The target is a DUF1033 domain-containing protein from Bacillales, and the binder is an antibody Fv.

Target sequence: MYMYKIIYMKADYEPWWQFDGWEEYIVSTKQFDTEQQFQMALNHLLAQFRNKYEFEAHKNERFYAFWSEDECEFCEACDDDAQIYHGIIVLTPEAITR

Starting design: VH: QVQLVESGGGVVQPGRSLRLSCAASGFTFSSYFMHWVRQAPGKGLEWVAVIGIIEGMDYYADSVKGRFTISRDNSKNTLYLQMNSLRAEDTAVYYCARALGSKSKADLAIAIWGQGTMVTVSS VL: DIQMTQSPSTLSASVGDRVTITCRASQSVRKLLAWYQQKPGKAPKLLIYKASTLQSGVPLRFSGSGSGTEFTLTISSLQPDDFATYYCQQLYSGFTFGQGTKVEIK

Backbone model:
């Protein structure tokens, strides 16, 4: 049975880059059996994040990034503070079977 | 040796289409982000597009969005730029370019450049 | 789009001079900035990434510094091979280049 998934990750880059090791930044994964359950959950999550964060970007309705400019953490590789992004990745049966 | 070789440039009338190719060798092509960068005669560098490793991960400069499409064929180690609805302003040398790495945004800096191919759009 | 402004646009210098080129971003790009060198008729070459990290094979006379909105490229003692045009590029959001700084022989 194909599954719908919503992945929430927190990293110093937008989720659509999926740099090596990006899976280490996954905070939660939720699965849904039906498109209706998935769409309701996604809409609710996006509404919550739009209320909480100043900025949003998305790509292909599959990746969403949310951030506030003052949410930064020290980046050892950069030797500087890095912008923190709250990333949402959407997986649907069509994307999984490709 | 790492090598990028562009082809497909030429002279074309406004409104027409052109497809550029970039043959890659000497590295694992499928593991790298790839860019197109252009430079109009006597002008500076302008970033055009980037394509990621994962399907659907293409991104464009506003000046070409909706007209140009970056794509790759990993089985042929080839990067493409499909350029539609060409304008005089698109006249430039087009460089195929490979990112430095794949671990962070800093790795999207361009480490390897091709020799470029000239595209001239004129009536 | 994040705008990148280089200064000066053109710089005349002699062999042995210390050369400083600046790049200013319209908003913070953290340390996500690269520097390139381009000679006439040639493809660009990466000099520096992450604002201050030298690319392999780049001479030690090149250095980069800065964070946020202000960045500098410094050539400590200009050599004949260094007469070229230099570009900065931000990688924070989009991939915008500066307009370039041409370093010419005096």
């Amino acid at each position: 049975m194909y599954m719908y998934k919503i992945i929430y990750m927190k990293a110093d880059y937008e989720p659509w880059w999926q740099f090596d090791g990006w899976e280490e930044y996954i905070v939660s994964t939720k699965q849904f059996d039906t498109e209706q359950q998935f769409q309701m959950a996604l809409n609710h999550l996006l509404a919550q994040f739009r209320n909480k964060y100043e900025f949003e970007a998305h790509k292909n309705e599959r990746f969403y990034a949310f951030w506030s400019e003052d949410e930064c953490e020290f980046c050892e590789a950069c030797d500087d503070d890095a912008q923190i992004y709250h990333g949402i990745i959407v997986l649907t049966p069509e994307a999984i079977t490709r | 040796q790492v090598q990028l070789v562009e082809s497909g440039g030429g002279v074309v009338q406004p409104g027409r289409s052109l497809r550029l190719s970039c043959a890659a060798s000497g590295f694992t092509f499928s593991s790298y982000f790839m860019h197109w960068v252009r430079q109009a005669p006597g002008k500076g560098l302008e970033w055009v597009a980037v394509i990621g490793i994962i399907e659907g991960m293409d991104y464009y400069a506003d000046s070409v969005k909706g007209r140009f499409t970056i794509s790759r064929d990993n089985s042929k180690n080839t990067l493409y730029l499909q350029m539609n609805s060409l304008r005089a302003e698109d006249t430039a040398v087009y460089y195929c370019a490979r990112a430095l790495g794949s671990k962070s945004k800093a790795d999207l800096a361009i480490a390897i450049w091709g020799q470029g191919t000239m595209v001239t759009v004129s009536s | 789009d994040i705008q990148m402004t280089q200064s000066p646009s053109t710089l005349s210098a002699s062999v042995g001079d210390r050369v400083t080129i600046t790049c200013r971003a319209s908003q913070s790009v953290r340390k996500l900035l690269a520097w390139y060198q381009q000679k006439p008729g040639k493809a660009p070459k990466l000099l520096i990434y992450k604002a201050s990290t030298l690319q392999s094979g780049v001479p030690l006379r090149f250095s980069g510094s800065g964070s946020g909105t202000e960045f500098t490229l410094t050539i400590s003692s200009l050599q004949p091979d260094d007469f070229a045009t230099y570009y900065c590029q931000q990688l924070y959001s989009g991939f915008t280049f500066g307009q370039g700084t041409k370093v010419e022989i005096k």

The site centers on an aromatic patch formed by W17, in a helix, and F19, in the adjoining loop, with acidic E14 and D20 nearby. The heavy chain covers this patch and extends to K59, N60 and F63, while the light chain mainly faces the stretch from D79 to Q83.

Binder residues carry H: or L: for the heavy or light chain, and target residues have no prefix. Numbering runs sequentially along each chain rather than by an antibody scheme. All structures are predictions, and effects on binding are read from their computed interface scores, not measured. Each mutant is made from and compared with the reference, the best design up to that point.

## Mutant 1: L:K50R

L:K50, in CDR-L2, only grazes A77. Replacing it with arginine leaves the score about level, so the starting design remains the reference. The arginine brushes C78 instead, while H:M57 gains contact with K59 and H:V50 loses its packing against W17. Trading one marginal contact for another seems to matter little.

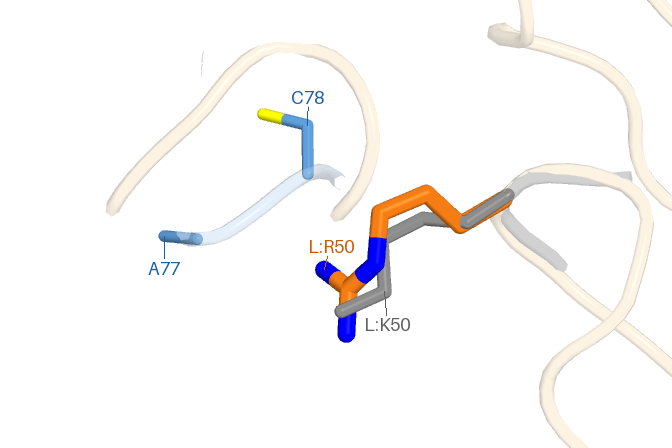
L:K50R beside A77 and C78, with the old side chain in gray, the new one in orange and target residues in blue. Throughout, dashed lines are the polar contacts of just the one model drawn; the text counts only contacts that most of the models share.

## Mutant 2: H:I54F/H:S102G

H:I54 in CDR-H2 rests against Q18, and H:S102 in CDR-H3 hydrogen-bonds to D20 through both backbone and side chain. The double mutant is predicted to bind more weakly. Phenylalanine finds no partner beyond Q18, glycine keeps only the backbone bond, and H:V50 eases off W17. Losing the serine hydroxyl is a plausible cost, though the two mutations are not separated.

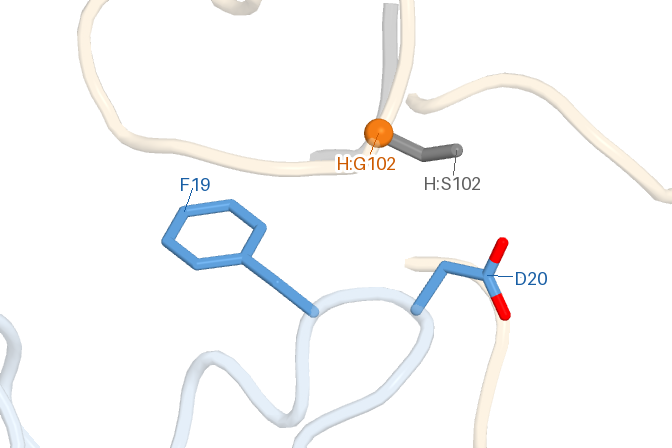
H:S102G with target residues F19 and D20.

## Mutant 3: H:F33M

H:F33 in CDR-H1 lies against both W17 and F19. Methionine here is computed to be unfavorable. It holds on to F19 alone, and H:K103 also loses its contact with D20. A flat, rigid ring probably spans the two target aromatics better than a flexible chain can.

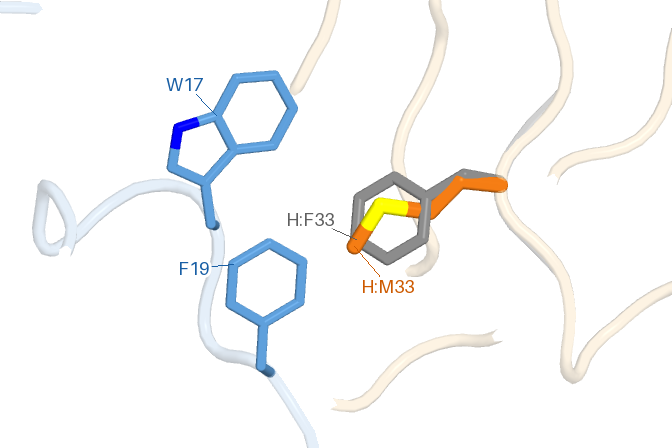
H:F33M next to W17 and F19.

## Mutant 4: L:R30W/L:K50R

L:R30 in CDR-L1 skims E69, C72 and D80 through Q83, and L:K50 lightly touches A77. This pair is superior by the score and becomes the reference.

The tryptophan settles against C72, D81, A82 and Q83, L:R50 packs against C78, and L:Y92 gains a hydrogen bond to Y85. Since L:K50R alone is neutral, the gain likely comes from the tryptophan, either by itself or together with the arginine. Despite its acidic residues, this surface seems to suit a broad ring better than a mobile positive charge.

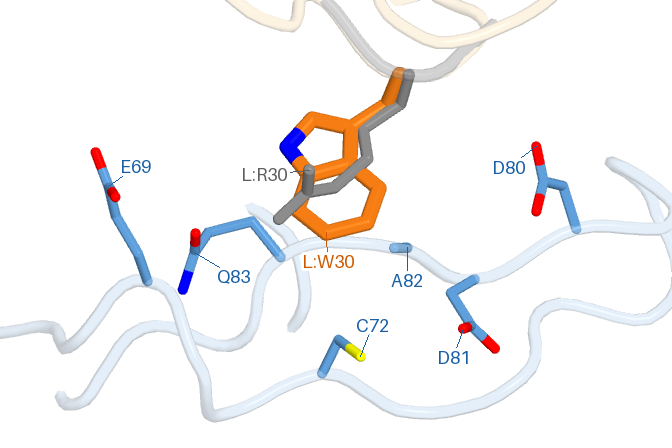
L:R30W among E69, C72, D80, D81, A82 and Q83.

## Mutant 5: H:Y59R/H:S102L

H:Y59 in CDR-H2 packs against W17, while H:S102 hydrogen-bonds to D20. Weaker binding is predicted for this combination. Arginine makes only glancing contact with W16, W17 and K59. Leucine retains the backbone bond to D20 but offers packing in place of the side-chain bond. Either change could hurt, since one puts a positive charge near K59 and the other sets a hydrocarbon against a carboxylate.

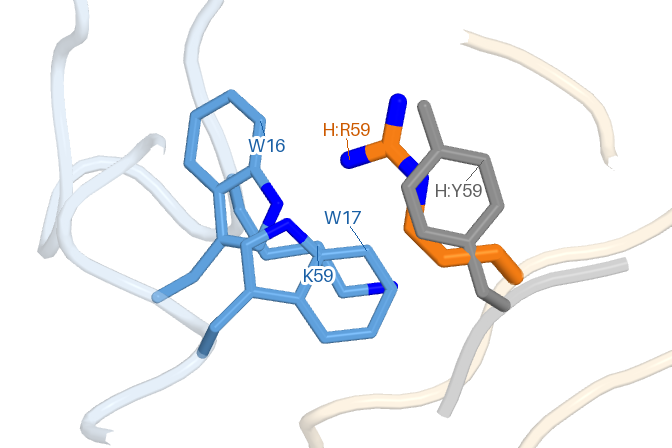
H:Y59R near W16, W17 and K59.

## Mutant 6: H:L108M/H:I110L

Both positions are in CDR-H3, where H:L108 sits on W17 and F19 and H:I110 has no stable contact with the target. The mutant is inferior by the score. Methionine touches the same aromatics, H:L110 stays out of the interface, and L:K31 gains a hydrogen bond to the D79 backbone. These contacts do not explain the decline.

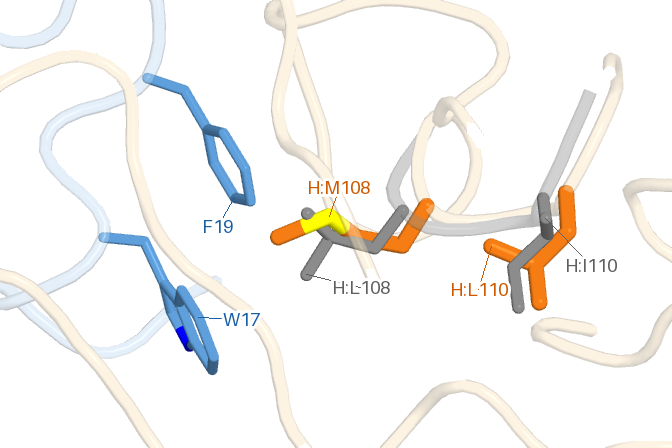
H:L108M/H:I110L with W17 and F19.

## Mutant 7: H:V50P/H:Y59R

In the reference, H:V50 of CDR-H2 just reaches W17, and H:Y59 packs against it. Changing both is computed to be unfavorable. Neither new residue keeps a steady hold on the target. H:M57 gains W17 but loses F63, and the backbone hydrogen bonds from H:G56 to N60 and from H:D58 to K59 disappear. The loop appears to shift, perhaps because proline strains the backbone while the ring at H:59 is also missing.

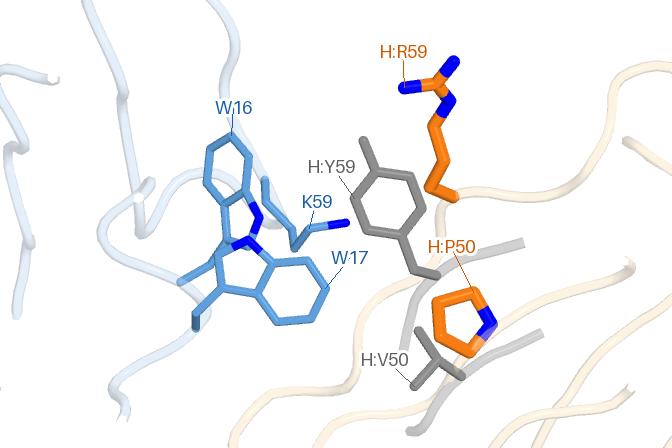
H:V50P/H:Y59R with W16, W17 and K59.

## Mutant 8: H:Y59F

This mutation removes only the hydroxyl from H:Y59, whose ring meets W17. The mutant is predicted to bind more tightly and takes over as the reference. Phenylalanine contacts W16 and K59 as well as W17, and in the light chain L:K31 picks up C78 and L:R50 picks up A77. With no polar group to accommodate, the ring can probably sit closer to the tryptophans and the aliphatic part of the lysine.

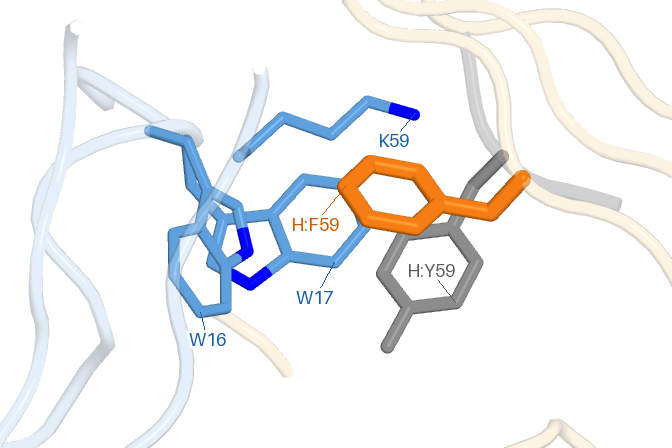
H:Y59F beside W16, W17 and K59.

## Mutant 9: H:D58E/L:W30R

H:D58 in CDR-H2 makes a backbone hydrogen bond to K59, and L:W30 covers C72, D81, A82 and Q83. By the score, the mutant is inferior to the reference. Glutamate preserves the backbone bond, but the restored arginine replaces the tryptophan's packing with a hydrogen bond to Q83. L:K31 leaves C78 for a salt bridge and hydrogen bond with D79, and L:R50 loses A77. The polar gains apparently fail to repay the lost packing, although H:D58E may share the blame.

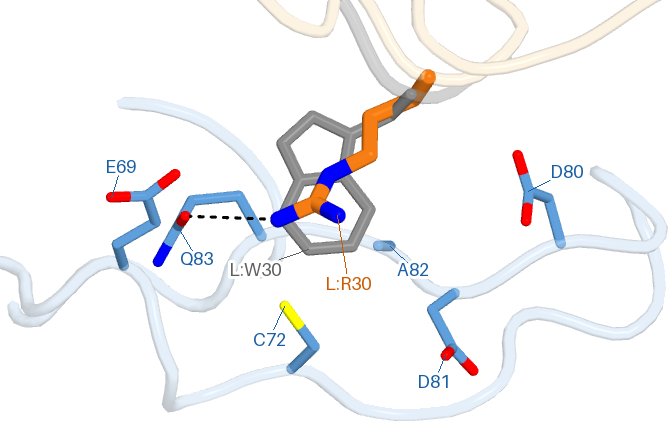
L:W30R with E69, C72 and D80 through Q83.

## Mutant 10: H:M57I/L:S93H

H:M57 in CDR-H2 lies against W16, K59 and F63, whereas L:S93 in CDR-L3 has no consistent partner. The pair is computed to be favorable, and both mutations pass into the reference.

Histidine reaches W67 and hydrogen-bonds to Y85. Isoleucine keeps W16 and F63 but releases K59, which now forms a salt bridge with H:D58. The benefit could come from a polar ring spanning a gap too wide for serine, from the rearrangement around K59, or from both.

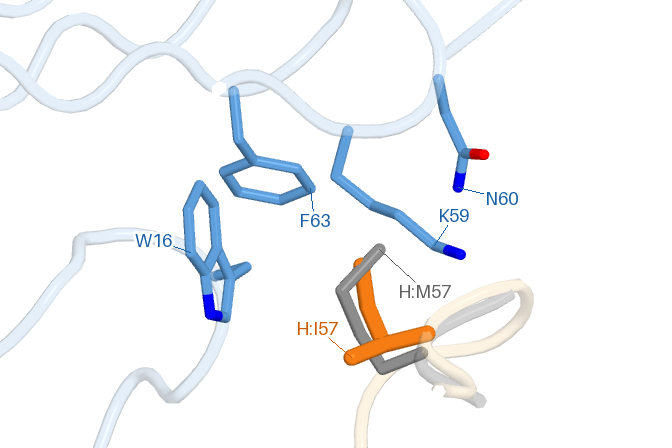
H:M57I among W16, K59, N60 and F63.

## Mutant 11: H:S104F/L:W30Q

H:S104 in CDR-H3 grazes F19, and L:W30 lies across C72 and D81 through Q83. The prediction is for weaker binding. Phenylalanine merely brushes F19 and A77. Glutamine keeps A82 and Q83 and bonds to the Q83 backbone, but gives up C72 and D81. Elsewhere, L:R50 gains a hydrogen bond to the A77 backbone, while H:K103 loses D20 and L:K31 loses C78. Reduced coverage at L:30 is again a likely contributor.

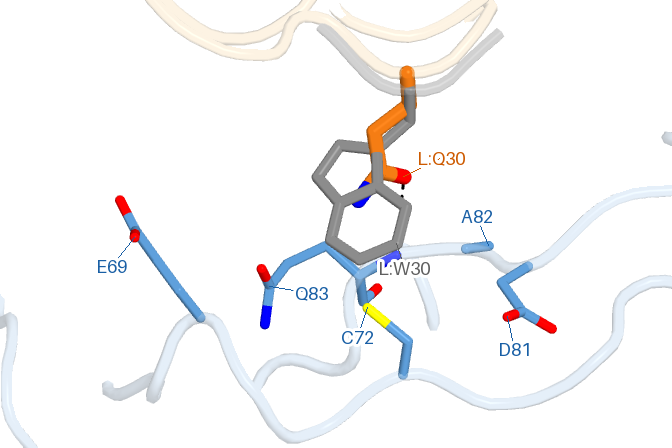
L:W30Q near E69, C72, D81, A82 and Q83.

## Mutant 12: H:G56S

H:G56 in CDR-H2 forms a backbone hydrogen bond to N60. Serine is computed to be roughly neutral and is not carried forward. It has no lasting target contact, but neighboring H:E55 gains a salt bridge to R62 and packing against F63, and H:V50 meets W17. The loss and the gains may simply cancel.

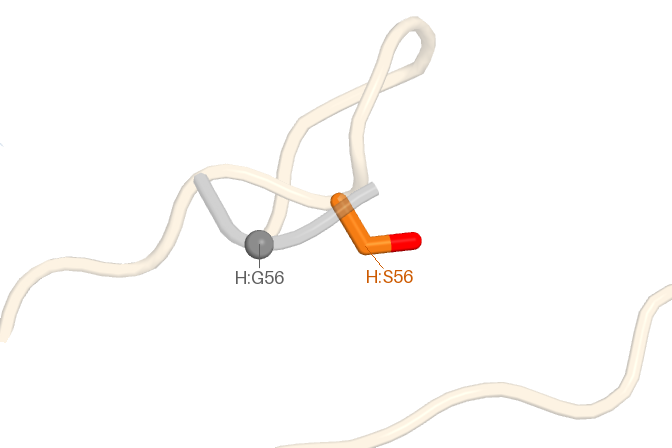
H:G56S, with the old binder laid onto the new pose and no target residue close enough to draw.

## Mutant 13: H:F59L/H:L108A

H:F59 contacts W16, W17 and K59, and H:L108 contacts W17 and F19. With both side chains made smaller, the mutant is far inferior by the score. The complex cannot be modelled reliably, so no new contacts can be described. Withdrawing bulk from two neighbors of W17 at once probably undermines the hydrophobic core of the interface, but each mutation's share is unknown.

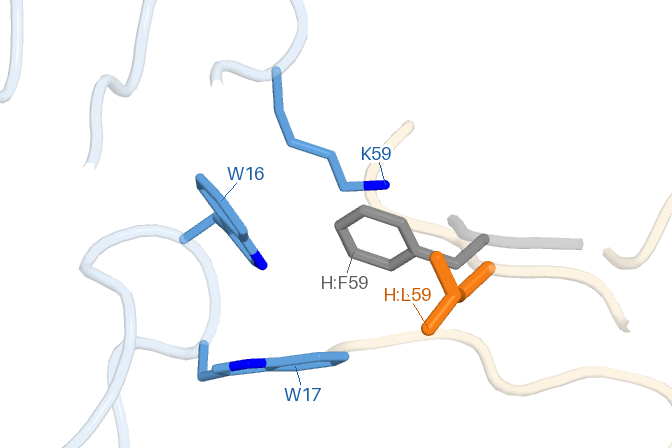
H:F59L with W16, W17 and K59.

## Mutant 14: H:K105F

H:K105 in CDR-H3 packs against Y13 and F19, forms a salt bridge with E14 and hydrogen-bonds to Y85. The phenylalanine mutant is predicted to bind much more weakly.

The ring keeps Y13 and F19 and adds W17, but the polar interactions are gone. Other contacts shift too: L:Y92 moves its hydrogen bond from Q83 to Y85, L:K31 trades C78 for D79, and L:R50 loses A77. Lysine seems to fit because its aliphatic stem lies along the aromatics while its charged tip satisfies E14 and Y85, and phenylalanine can do only the first job.

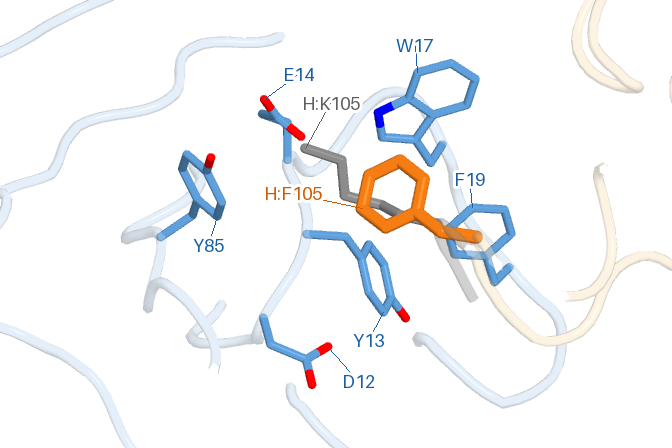
H:K105F among D12, Y13, E14, W17, F19 and Y85.

## Mutant 15: L:W30Y

Tyrosine replaces the tryptophan that rests on C72, D81, A82 and Q83. The exchange is computed to be unfavorable. The smaller ring adds a hydrogen bond to Q83 and keeps the packing except at C72. L:K31 leaves C78 and bonds to the D79 backbone, and L:R50 loses A77. As a single mutation, this supports the inference that the breadth of the indole matters more here than a hydrogen bond to Q83.

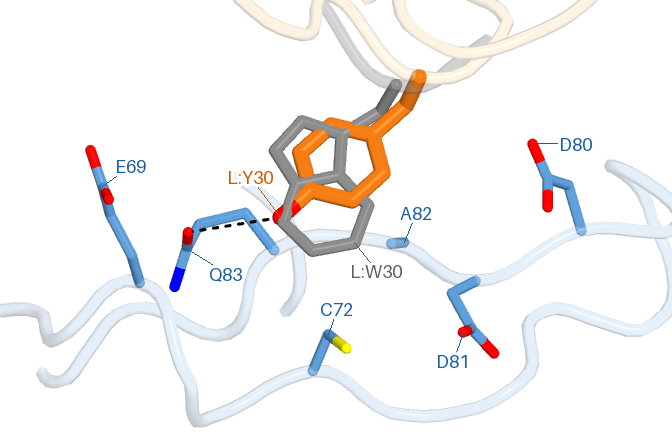
L:W30Y beside E69, C72 and D80 through Q83.

## Mutant 16: H:E55L/L:H93D

H:E55 in CDR-H2 forms a salt bridge with R98, and L:H93 engages W67 and Y85. Replacing them gives a design that is inferior by the score. Leucine packs against R62 and F63, while aspartate makes no steady contact. The links from H:I54 to Q18, H:G56 to N60 and H:K105 to Y85 are lost, though others appear, including a hydrogen bond from L:Y92 to Y85. The missing salt bridge and the missing histidine ring are both plausible causes.

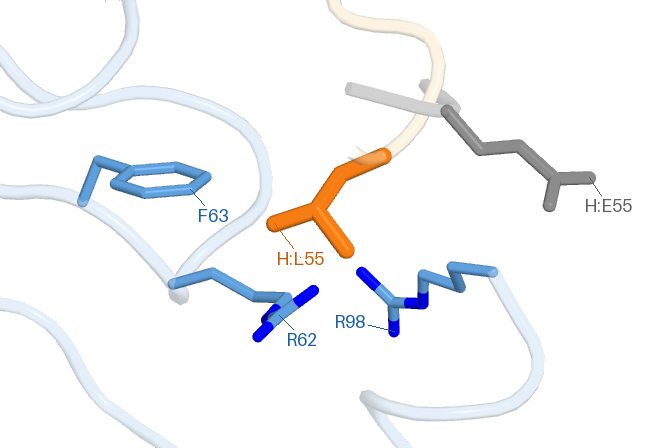
H:E55L near R62, F63 and R98.

## Mutant 17: H:F59G/H:S102G

These mutations remove the H:F59 ring, which meets W16, W17 and K59, and the H:S102 side chain, which bonds to D20. Binding is predicted to be weaker. H:G59 only skims K59, H:G102 retains just the backbone bond to D20, and H:D58 loses its salt bridge with K59. Lost contacts and added loop flexibility may both contribute.

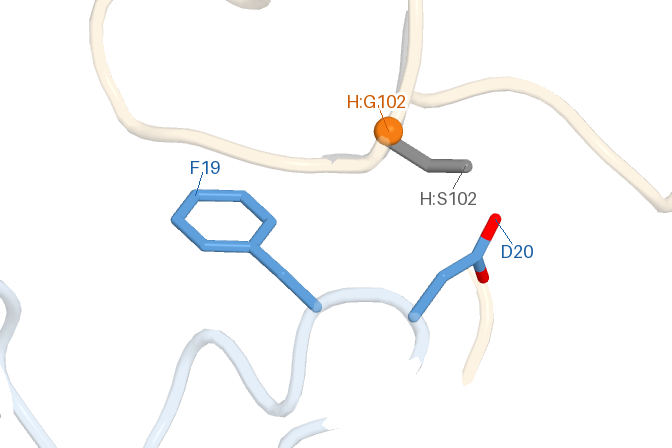
H:S102G beside F19 and D20.

## The resulting design

The best design overall is mutant 10, which carries H:M57I/H:Y59F/L:R30W/L:K50R/L:S93H. It is far superior to the starting design by the score, and its interface is predicted with confidence.

Final sequence: VH: QVQLVESGGGVVQPGRSLRLSCAASGFTFSSYFMHWVRQAPGKGLEWVAVIGIIEGIDFYADSVKGRFTISRDNSKNTLYLQMNSLRAEDTAVYYCARALGSKSKADLAIAIWGQGTMVTVSS VL: DIQMTQSPSTLSASVGDRVTITCRASQSVWKLLAWYQQKPGKAPKLLIYRASTLQSGVPLRFSGSGSGTEFTLTISSLQPDDFATYYCQQLYHGFTFGQGTKVEIK

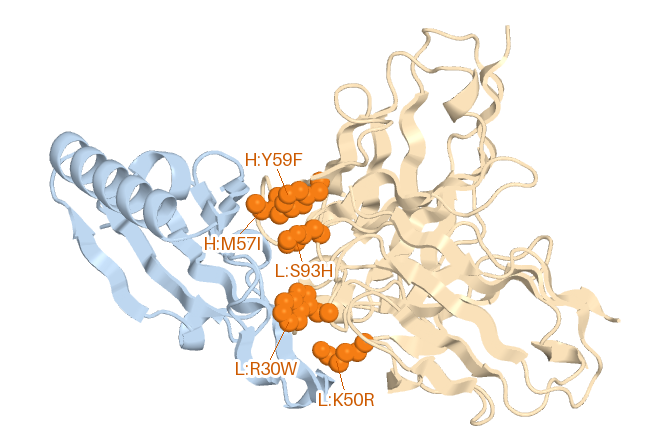
The whole final complex, with the target in pale blue, the binder in pale orange and side chains that differ from the start as orange spheres.

## What the target wants from a binder

The predictions favor substantial nonpolar side chains around W16, W17 and F19. Phenylalanine is preferred to methionine at H:33 and to tyrosine at H:59, and H:L108, H:I57 and L:F95 complete the packing. On the light-chain side, they favor tryptophan at L:30, the only residue tried there that packs against C72 as well as D81 through Q83.

Around this packing, the predictions favor polar residues with specific partners. The clearest case is lysine at H:105, paired with E14 and Y85. Serine at H:102 for D20, histidine at L:93 for W67 and Y85, and acidic residues at H:55 and H:58 for R98 and K59 also belong to the best interface. Their support comes only from paired mutations, as does that for H:I57 and H:L108. The modest changes tried singly at L:50 and H:56 are about neutral.

The predictions argue against shrinking the side chains around W17, placing arginine at H:59, or making H:105 purely hydrophobic. They also disfavor giving up broad packing at L:30 for a hydrogen bond: arginine, glutamine and tyrosine each bond to Q83 when they replace the tryptophan, yet each of those mutants is predicted to bind more weakly.